Student: The target is a rhodanese-like domain-containing protein from Bacillota: MKELETIAFREIEKYKNDRNCIIIDLRSGEQFREGHVDGAWNIPYEYLEEARSMLPRQKLLLLYCERGGTAMLAGKELMEKGYRVKAAVGGFEH

The starting design is a 69-residue minibinder: MDEFEAMLYVVKNLIENGQPDQAEEILRNLPGEVRRRLVAELKKELKDFSPERRRAVGRMVRRLERADQ

Modelled complex:
């Protein structure tokens, strides 16, 4: 079984203009509207499995949430489905 | 929740958050039949968007429909 790769949350914003990466905010829409990483796509975790086919398999998905737990869970699930993914350590608290 | 409903939520959520360009990118990368169904639902719900968001959706839809021709 592959190990889920991680990235420090503070480094995620550096990828906002990287066309090979998509930053995904797994928090609620309300949390996203209160503040988020610039360039992130908001896909709340509760919708992720059912919306998964919208995600490109060719790009690196950089996942974050509030504190890192959900991102680790979502990252493992996506990796098991063949997506390229890293989960943020830490998160967008607030 | 079914797959289509989740996709529609995600697209609407991006639009409502002021990210119509990201919503458009997602839609462009979906299979054409799926994209057209999502666009049709967005058009049915135009009145539910703020005037600013409604205009953004209108522009996005026109661009997507031109690309489909």

Where do they meet?

Tutor: The binder's first two helices cover a site that includes the target's Phe32, Trp41, Asn42 and Pro44, and a helical stretch bearing Tyr47, Glu50, Ala51, Ser53 and Met54. All structures and binding changes here are computed predictions, not lab measurements. Each round mutates the best design so far, the parent.

Student: The binder's Tyr9 rests on the target's Pro44 and Tyr47, while its Gln19 touches Phe32 and hydrogen-bonds to the Ala40 backbone. What about methionine in place of Tyr9 and tyrosine in place of Gln19?

Tutor: The pair is strongly disfavored by the calculation, and no reliable bound arrangement emerges. Losing either the ring or the amide could be responsible.

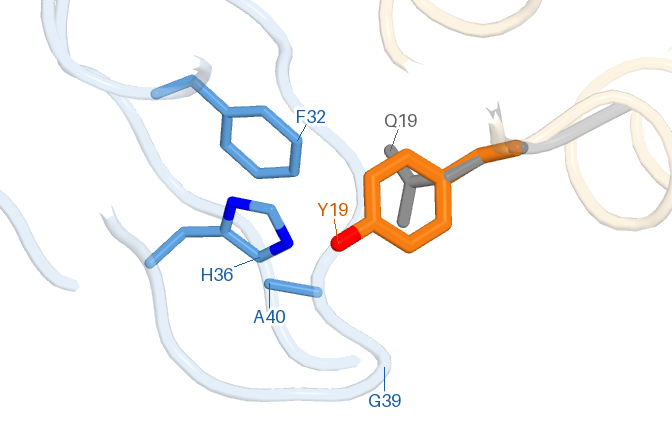
Tyrosine in place of Gln19, overlaid on the parent's pose near the target's Phe32 and Ala40, with the old side chain gray, the new one orange and target residues blue. The close-ups each come from a single predicted structure, whose polar contacts are dashed; the discussion ignores those that don't recur across predictions.

Student: The binder's Glu3 hydrogen-bonds to the target's Ser53. How does isoleucine in place of Glu3 fare?

Tutor: It scores far below the parent, and the binder's placement becomes uncertain. Isoleucine cannot make that bond, and probably suits this polar spot poorly.

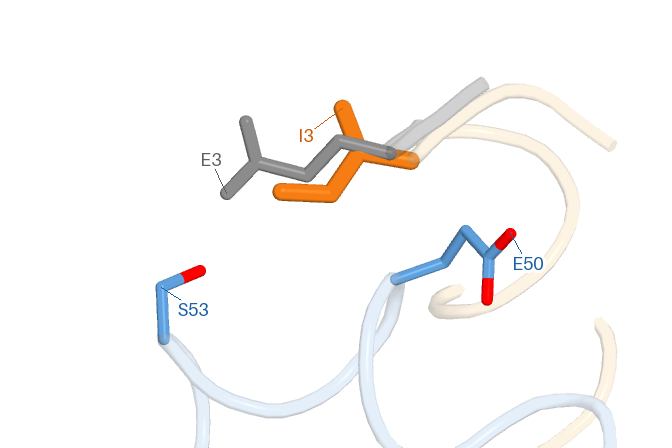
Isoleucine in place of Glu3, with the target's Glu50 and Ser53.

Student: And alanine in place of Val10, which sits against the target's Ile43 and Met54?

Tutor: Predicted binding is sharply reduced, with no dependable pose. Removing two methyl groups likely leaves a gap in the hydrophobic center of the interface.

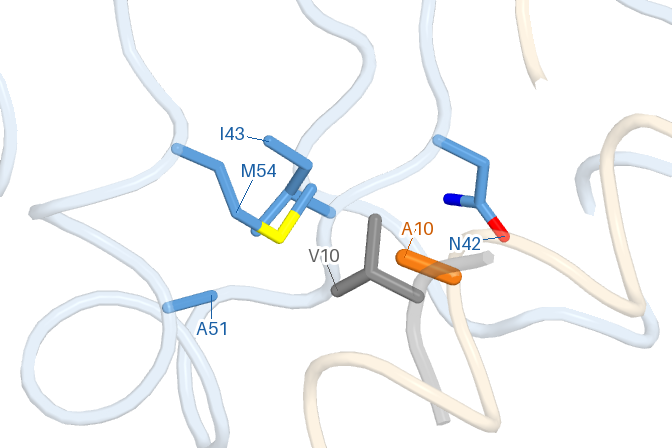
Alanine in place of Val10, with the target's Ile43 and Met54.

Student: What about phenylalanine in place of Glu3, the partner of the target's Ser53?

Tutor: It is far inferior by the score, again without a settled complex. Both a branched and an aromatic hydrophobe fare badly here, suggesting a need for polarity.

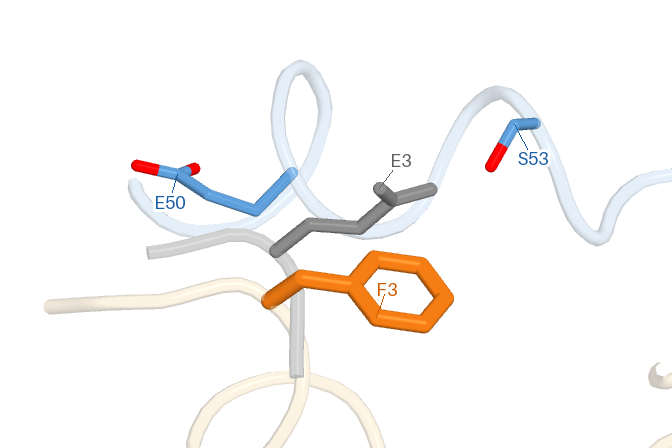
Phenylalanine in place of Glu3, with the target's Glu50 and Ser53.

Student: On the binder's second helix, Ile26 contacts the target's Trp41 and Met54. What does phenylalanine in place of Ile26 do?

Tutor: It is predicted to weaken binding. The ring reaches the same two residues, so the contacts don't explain the loss; its shape may fit less well.

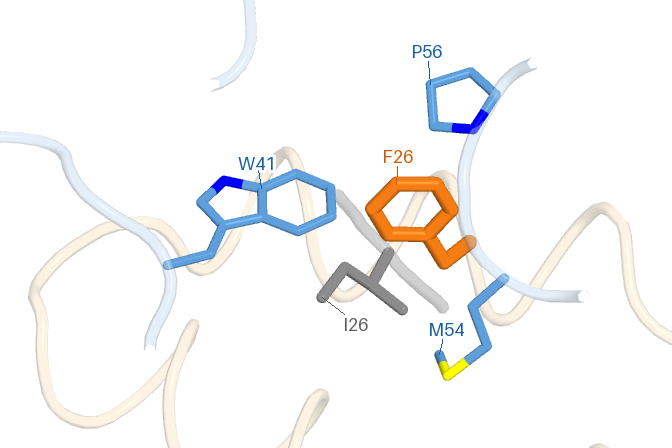
Phenylalanine in place of Ile26, with the target's Trp41 and Met54.

Student: The binder's Met1 lies on the target's Tyr47, and its Ala6 on Glu50 and Ala51. Suppose we put tyrosine in place of Met1 and arginine in place of Ala6?

Tutor: That scores far below the parent. Tyr1 finds no lasting contact, Arg6 meets Tyr47 and Glu50 but not Ala51, and the binder's Val10 loses Met54. Arginine may prop the helix away, though either mutation could contribute.

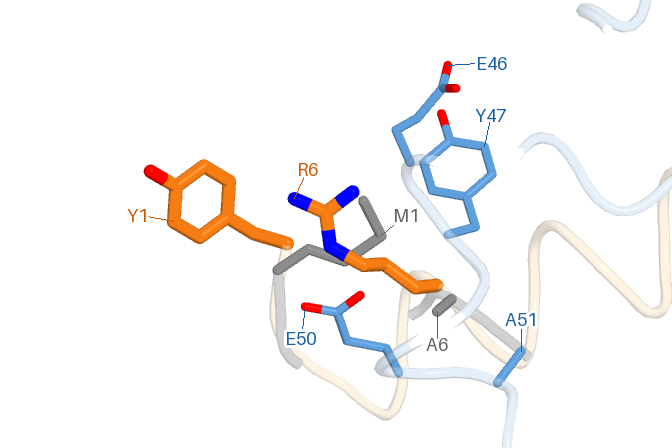
Arginine in place of Ala6 and tyrosine in place of Met1, with the target's Tyr47, Glu50 and Ala51.

Student: What about arginine in place of Glu3, with its hydrogen bond to the target's Ser53?

Tutor: Predicted binding is improved, and this becomes the parent. Arg3 only grazes Glu50 and Ser53, while the binder's Asn13 gains packing against Asn42. A positive charge is plausibly a better neighbor for the acidic Glu50 than a negative one.

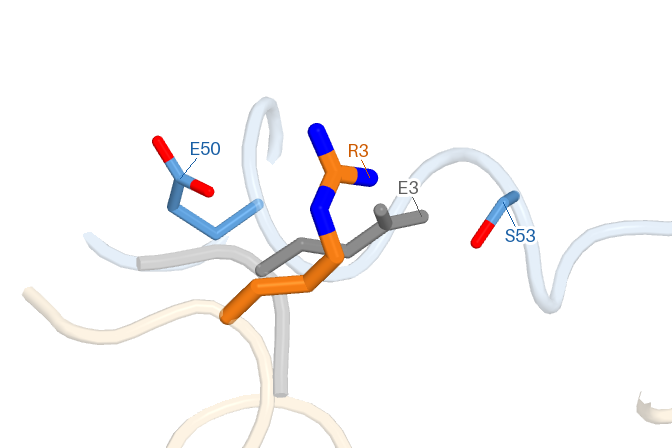
Arginine in place of Glu3, with the target's Glu50 and Ser53.

Student: Besides Arg3's light contacts, the binder's loop residue Leu30 now just brushes the target's Met54. How about glycine in place of Arg3 and tyrosine in place of Leu30?

Tutor: The calculation strongly disfavors them. Tyr30 lies against Ser53 and Met54 and hydrogen-bonds to Ser53, but Gly3 hardly reaches Glu50, and Asn13 loses its packing on Asn42. Glycine removes the charge and may loosen the helix, although its share of the loss is unclear.

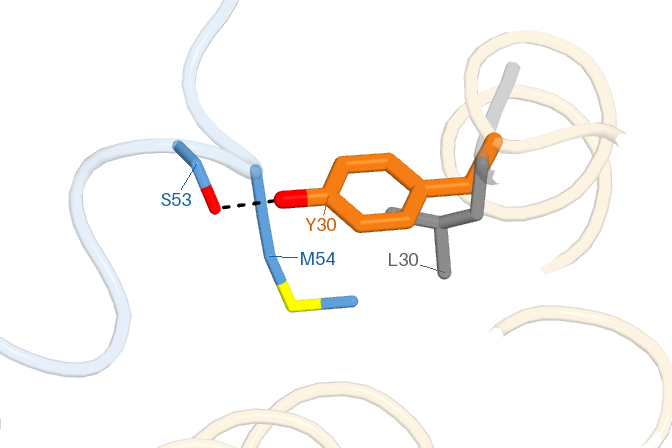
Tyrosine in place of Leu30, with the target's Ser53 and Met54.

Student: The binder's Tyr9 now touches the target's Asn42, Pro44 and Tyr47, and hydrogen-bonds to Asn42. What happens with alanine in place of Tyr9?

Tutor: Predicted binding is greatly reduced. Ala9 retains only Tyr47, and the binder's Asn13 loses its hydrogen bond to the Asn42 backbone. Tyrosine apparently both covers this surface and steadies the neighboring polar contact.

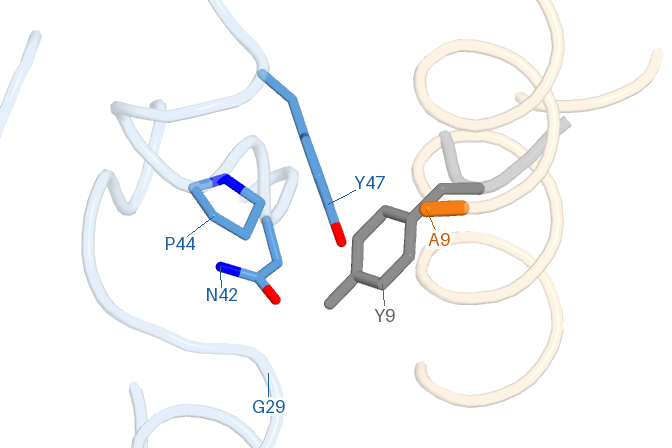
Alanine in place of Tyr9, with the target's Asn42, Pro44 and Tyr47.

Student: And glutamine in place of Met7, which leans on the target's Met54?

Tutor: It is superior by the score and is carried forward. Gln7 also leans on Met54, so the contacts offer no clear explanation. Perhaps it keeps methionine's reach while its polar tip better suits the edge of the site.

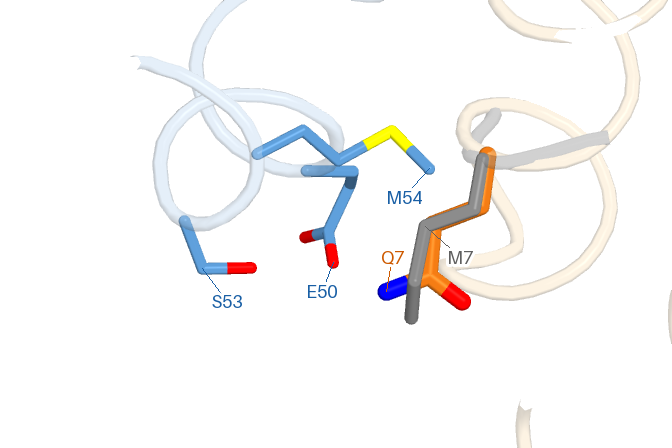
Glutamine in place of Met7, with the target's Glu50, Ser53 and Met54.

Student: With Gln7 on the target's Met54 and the binder's Gln22 on Trp41, what about asparagine in place of Gln7 and leucine in place of Gln22?

Tutor: Together they are predicted to weaken binding considerably. Asn7 keeps Met54 and Val10 gains Trp41, but Leu22 scarcely meets Trp41. The parent's salt bridge from Arg3 to the target's Glu50 also disappears. Either shorter side chain might shift the fit.

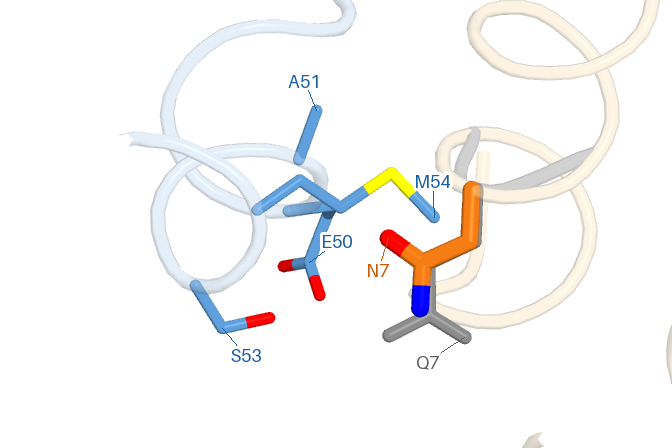
Asparagine in place of Gln7, with the target's Glu50, Ser53 and Met54.

Student: Leu30 still makes only glancing contact with the target's Met54. How does phenylalanine in place of Leu30 compare?

Tutor: It scores below the parent, despite fuller contact with Met54. Both aromatic replacements add contact in designs that score lower, so a ring may be awkward in this loop.

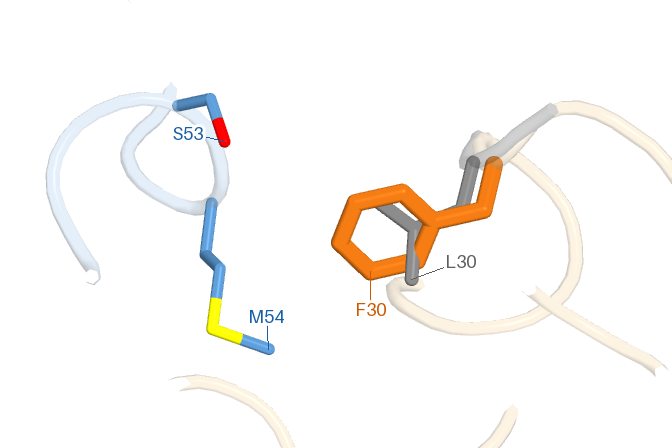
Phenylalanine in place of Leu30, with the target's Ser53 and Met54.

Student: What about glutamine in place of Ile26, against the target's Trp41 and Met54?

Tutor: The calculation disfavors it. Gln26 keeps both partners. Elsewhere, Gln7 gains a hydrogen bond to Ser53 and Val10 reaches Trp41, while Gln19 loses packing on the target's Gly39. Given the phenylalanine result, this spot seems to prefer a compact hydrophobe.

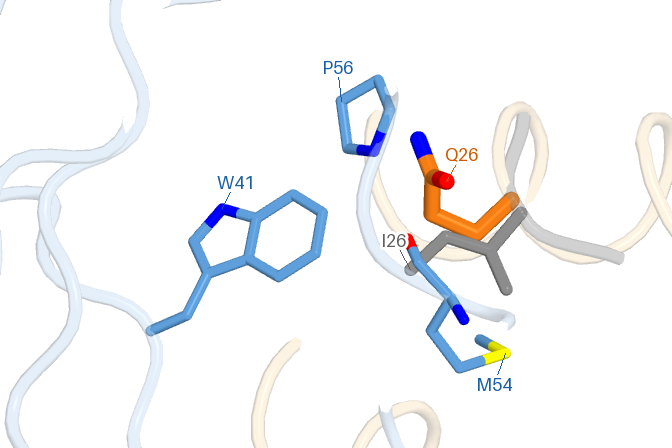
Glutamine in place of Ile26, with the target's Trp41 and Met54.

Student: Ala6 touches the target's Glu50 and Ala51, while Ala67, on the binder's fourth helix, has no stable target contact. What of valine in place of Ala6 and phenylalanine in place of Ala67?

Tutor: This pair is favored by the calculation, and both mutations enter the parent. Val6 adds Tyr47 to its partners, though Asn13 loses packing on Asn42. Phe67 still has no stable contact. Valine filling spare room is a reasonable guess, but neither mutation is scored alone.

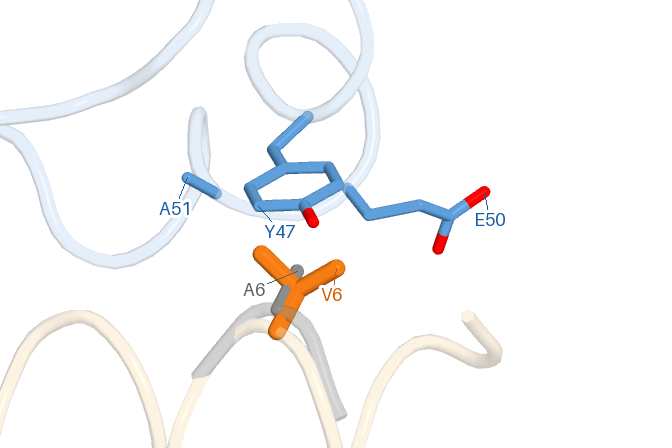
Valine in place of Ala6, with the target's Tyr47, Glu50 and Ala51.

Student: And aspartate in place of Gln7, beside the target's Met54?

Tutor: It is far inferior by the score. Asp7 still touches Met54, but Arg3 trades its Glu50 salt bridge for a hydrogen bond to Ser53. The asparagine variant also loses that bridge, so length may matter, and aspartate's charge may additionally repel Glu50.

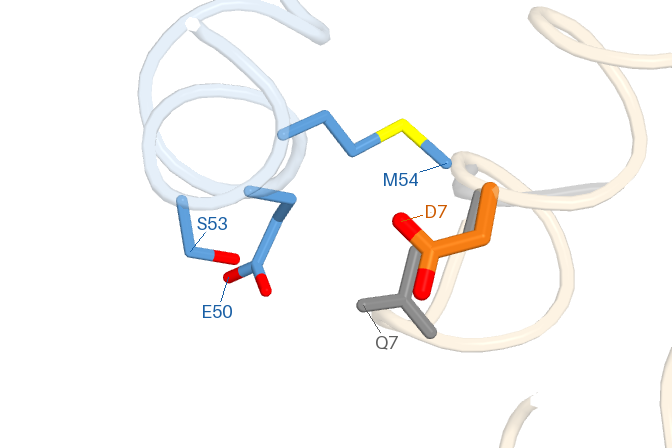
Aspartate in place of Gln7, with the target's Glu50, Ser53 and Met54.

Student: Val6 sits among the target's Tyr47, Glu50 and Ala51. What does tyrosine in place of Val6 do?

Tutor: Predicted binding drops steeply, and no trustworthy pose remains. The ring is probably too large for a space that accommodates alanine or valine.

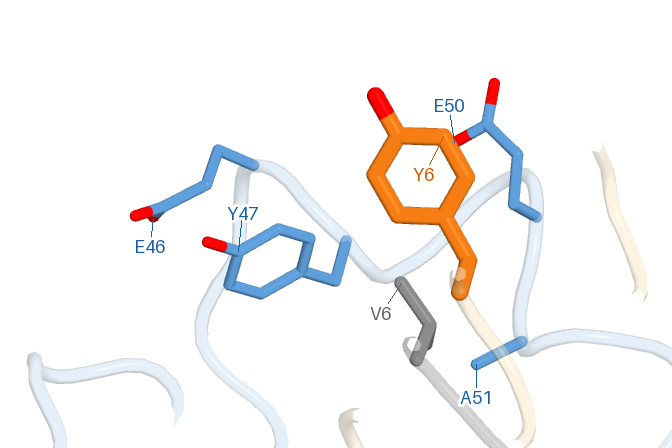
Tyrosine in place of Val6, with the target's Tyr47, Glu50 and Ala51.

Student: How about lysine in place of Met1, which lies on the target's Tyr47?

Tutor: Predicted binding is essentially unchanged, so the parent keeps methionine. Lys1 also lies on Tyr47, presumably because its flexible carbon chain can do the same job.

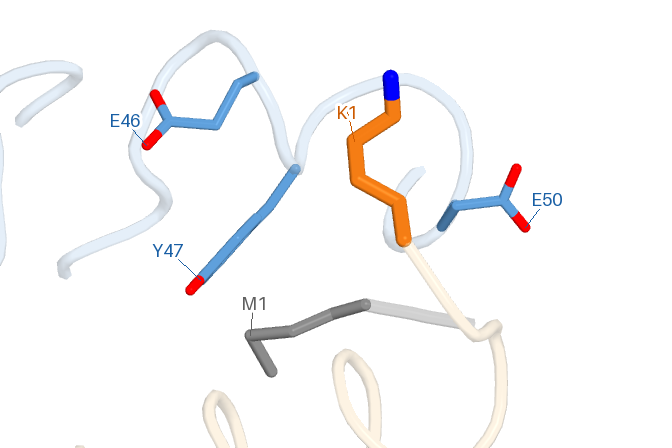
Lysine in place of Met1, with the target's Glu46, Tyr47 and Glu50.

Student: Gln7 contacts the target's Met54, and the binder's Asn17 contacts Phe32. What about aspartate in place of Gln7 with glycine in place of Asn17?

Tutor: The combination scores far below the parent, with no reliable docking. Aspartate is already costly alone, so glycine's own effect is uncertain.

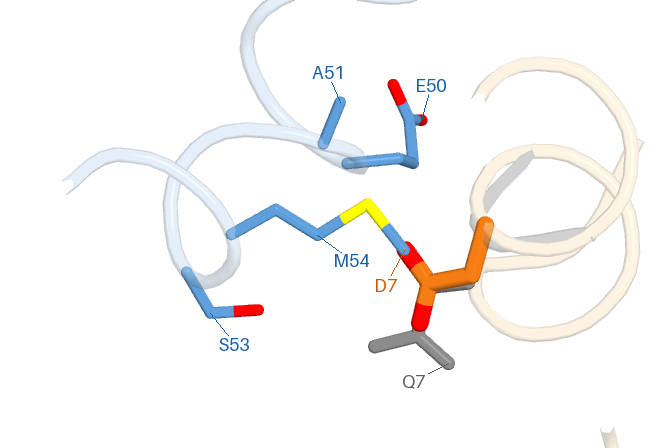
Aspartate in place of Gln7, with the target's Glu50, Ser53 and Met54.

Student: And leucine in place of Val6, amid the target's Tyr47, Glu50 and Ala51?

Tutor: It is predicted to weaken binding greatly. Leu6 keeps all three partners, but Arg3 loses its Glu50 salt bridge, and Tyr9 loses Pro44 and Tyr47. One extra carbon seems enough to displace the helix.

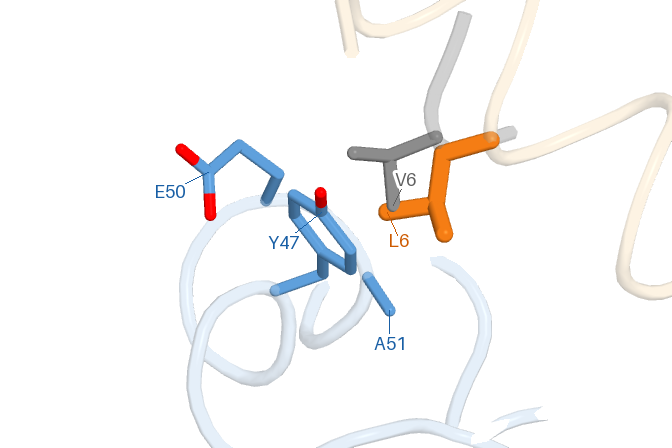
Leucine in place of Val6, with the target's Tyr47, Glu50 and Ala51.

Student: Which design comes out best overall?

Tutor: The one carrying Arg3, Val6, Gln7 and Phe67. It scores far above the start and has a confidently predicted interface: MDRFEVQLYVVKNLIENGQPDQAEEILRNLPGEVRRRLVAELKKELKDFSPERRRAVGRMVRRLERFDQ

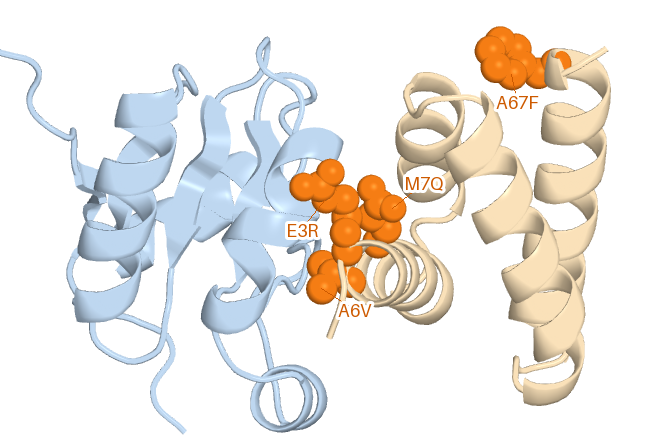
The final complex, with the target pale blue, the binder pale orange and side chains that differ from the start as orange spheres.

Student: So what does this target want from a binder?

Tutor: The predictions favor a closely fitted first helix. Tyr9 spans the target's Asn42, Pro44 and Tyr47, Val10 meets Met54, and Asn13 hydrogen-bonds to the Asn42 backbone. Position 6 prefers something small, such as valine, against Tyr47, Glu50 and Ala51. Position 3 does best with a positive arginine near Glu50, and position 7 with a long, neutral glutamine on Met54. On the second helix, a compact hydrophobe like Ile26 suits Trp41 and Met54. Leu14 and Gln22 also cover Trp41, though neither is varied alone, and position 1 tolerates lysine.

The predictions argue against hydrophobes at 3, anything bulkier than valine at 6, aspartate at 7, alanine at 9 or 10, glutamine at 26, and aromatic rings at 26 or 30.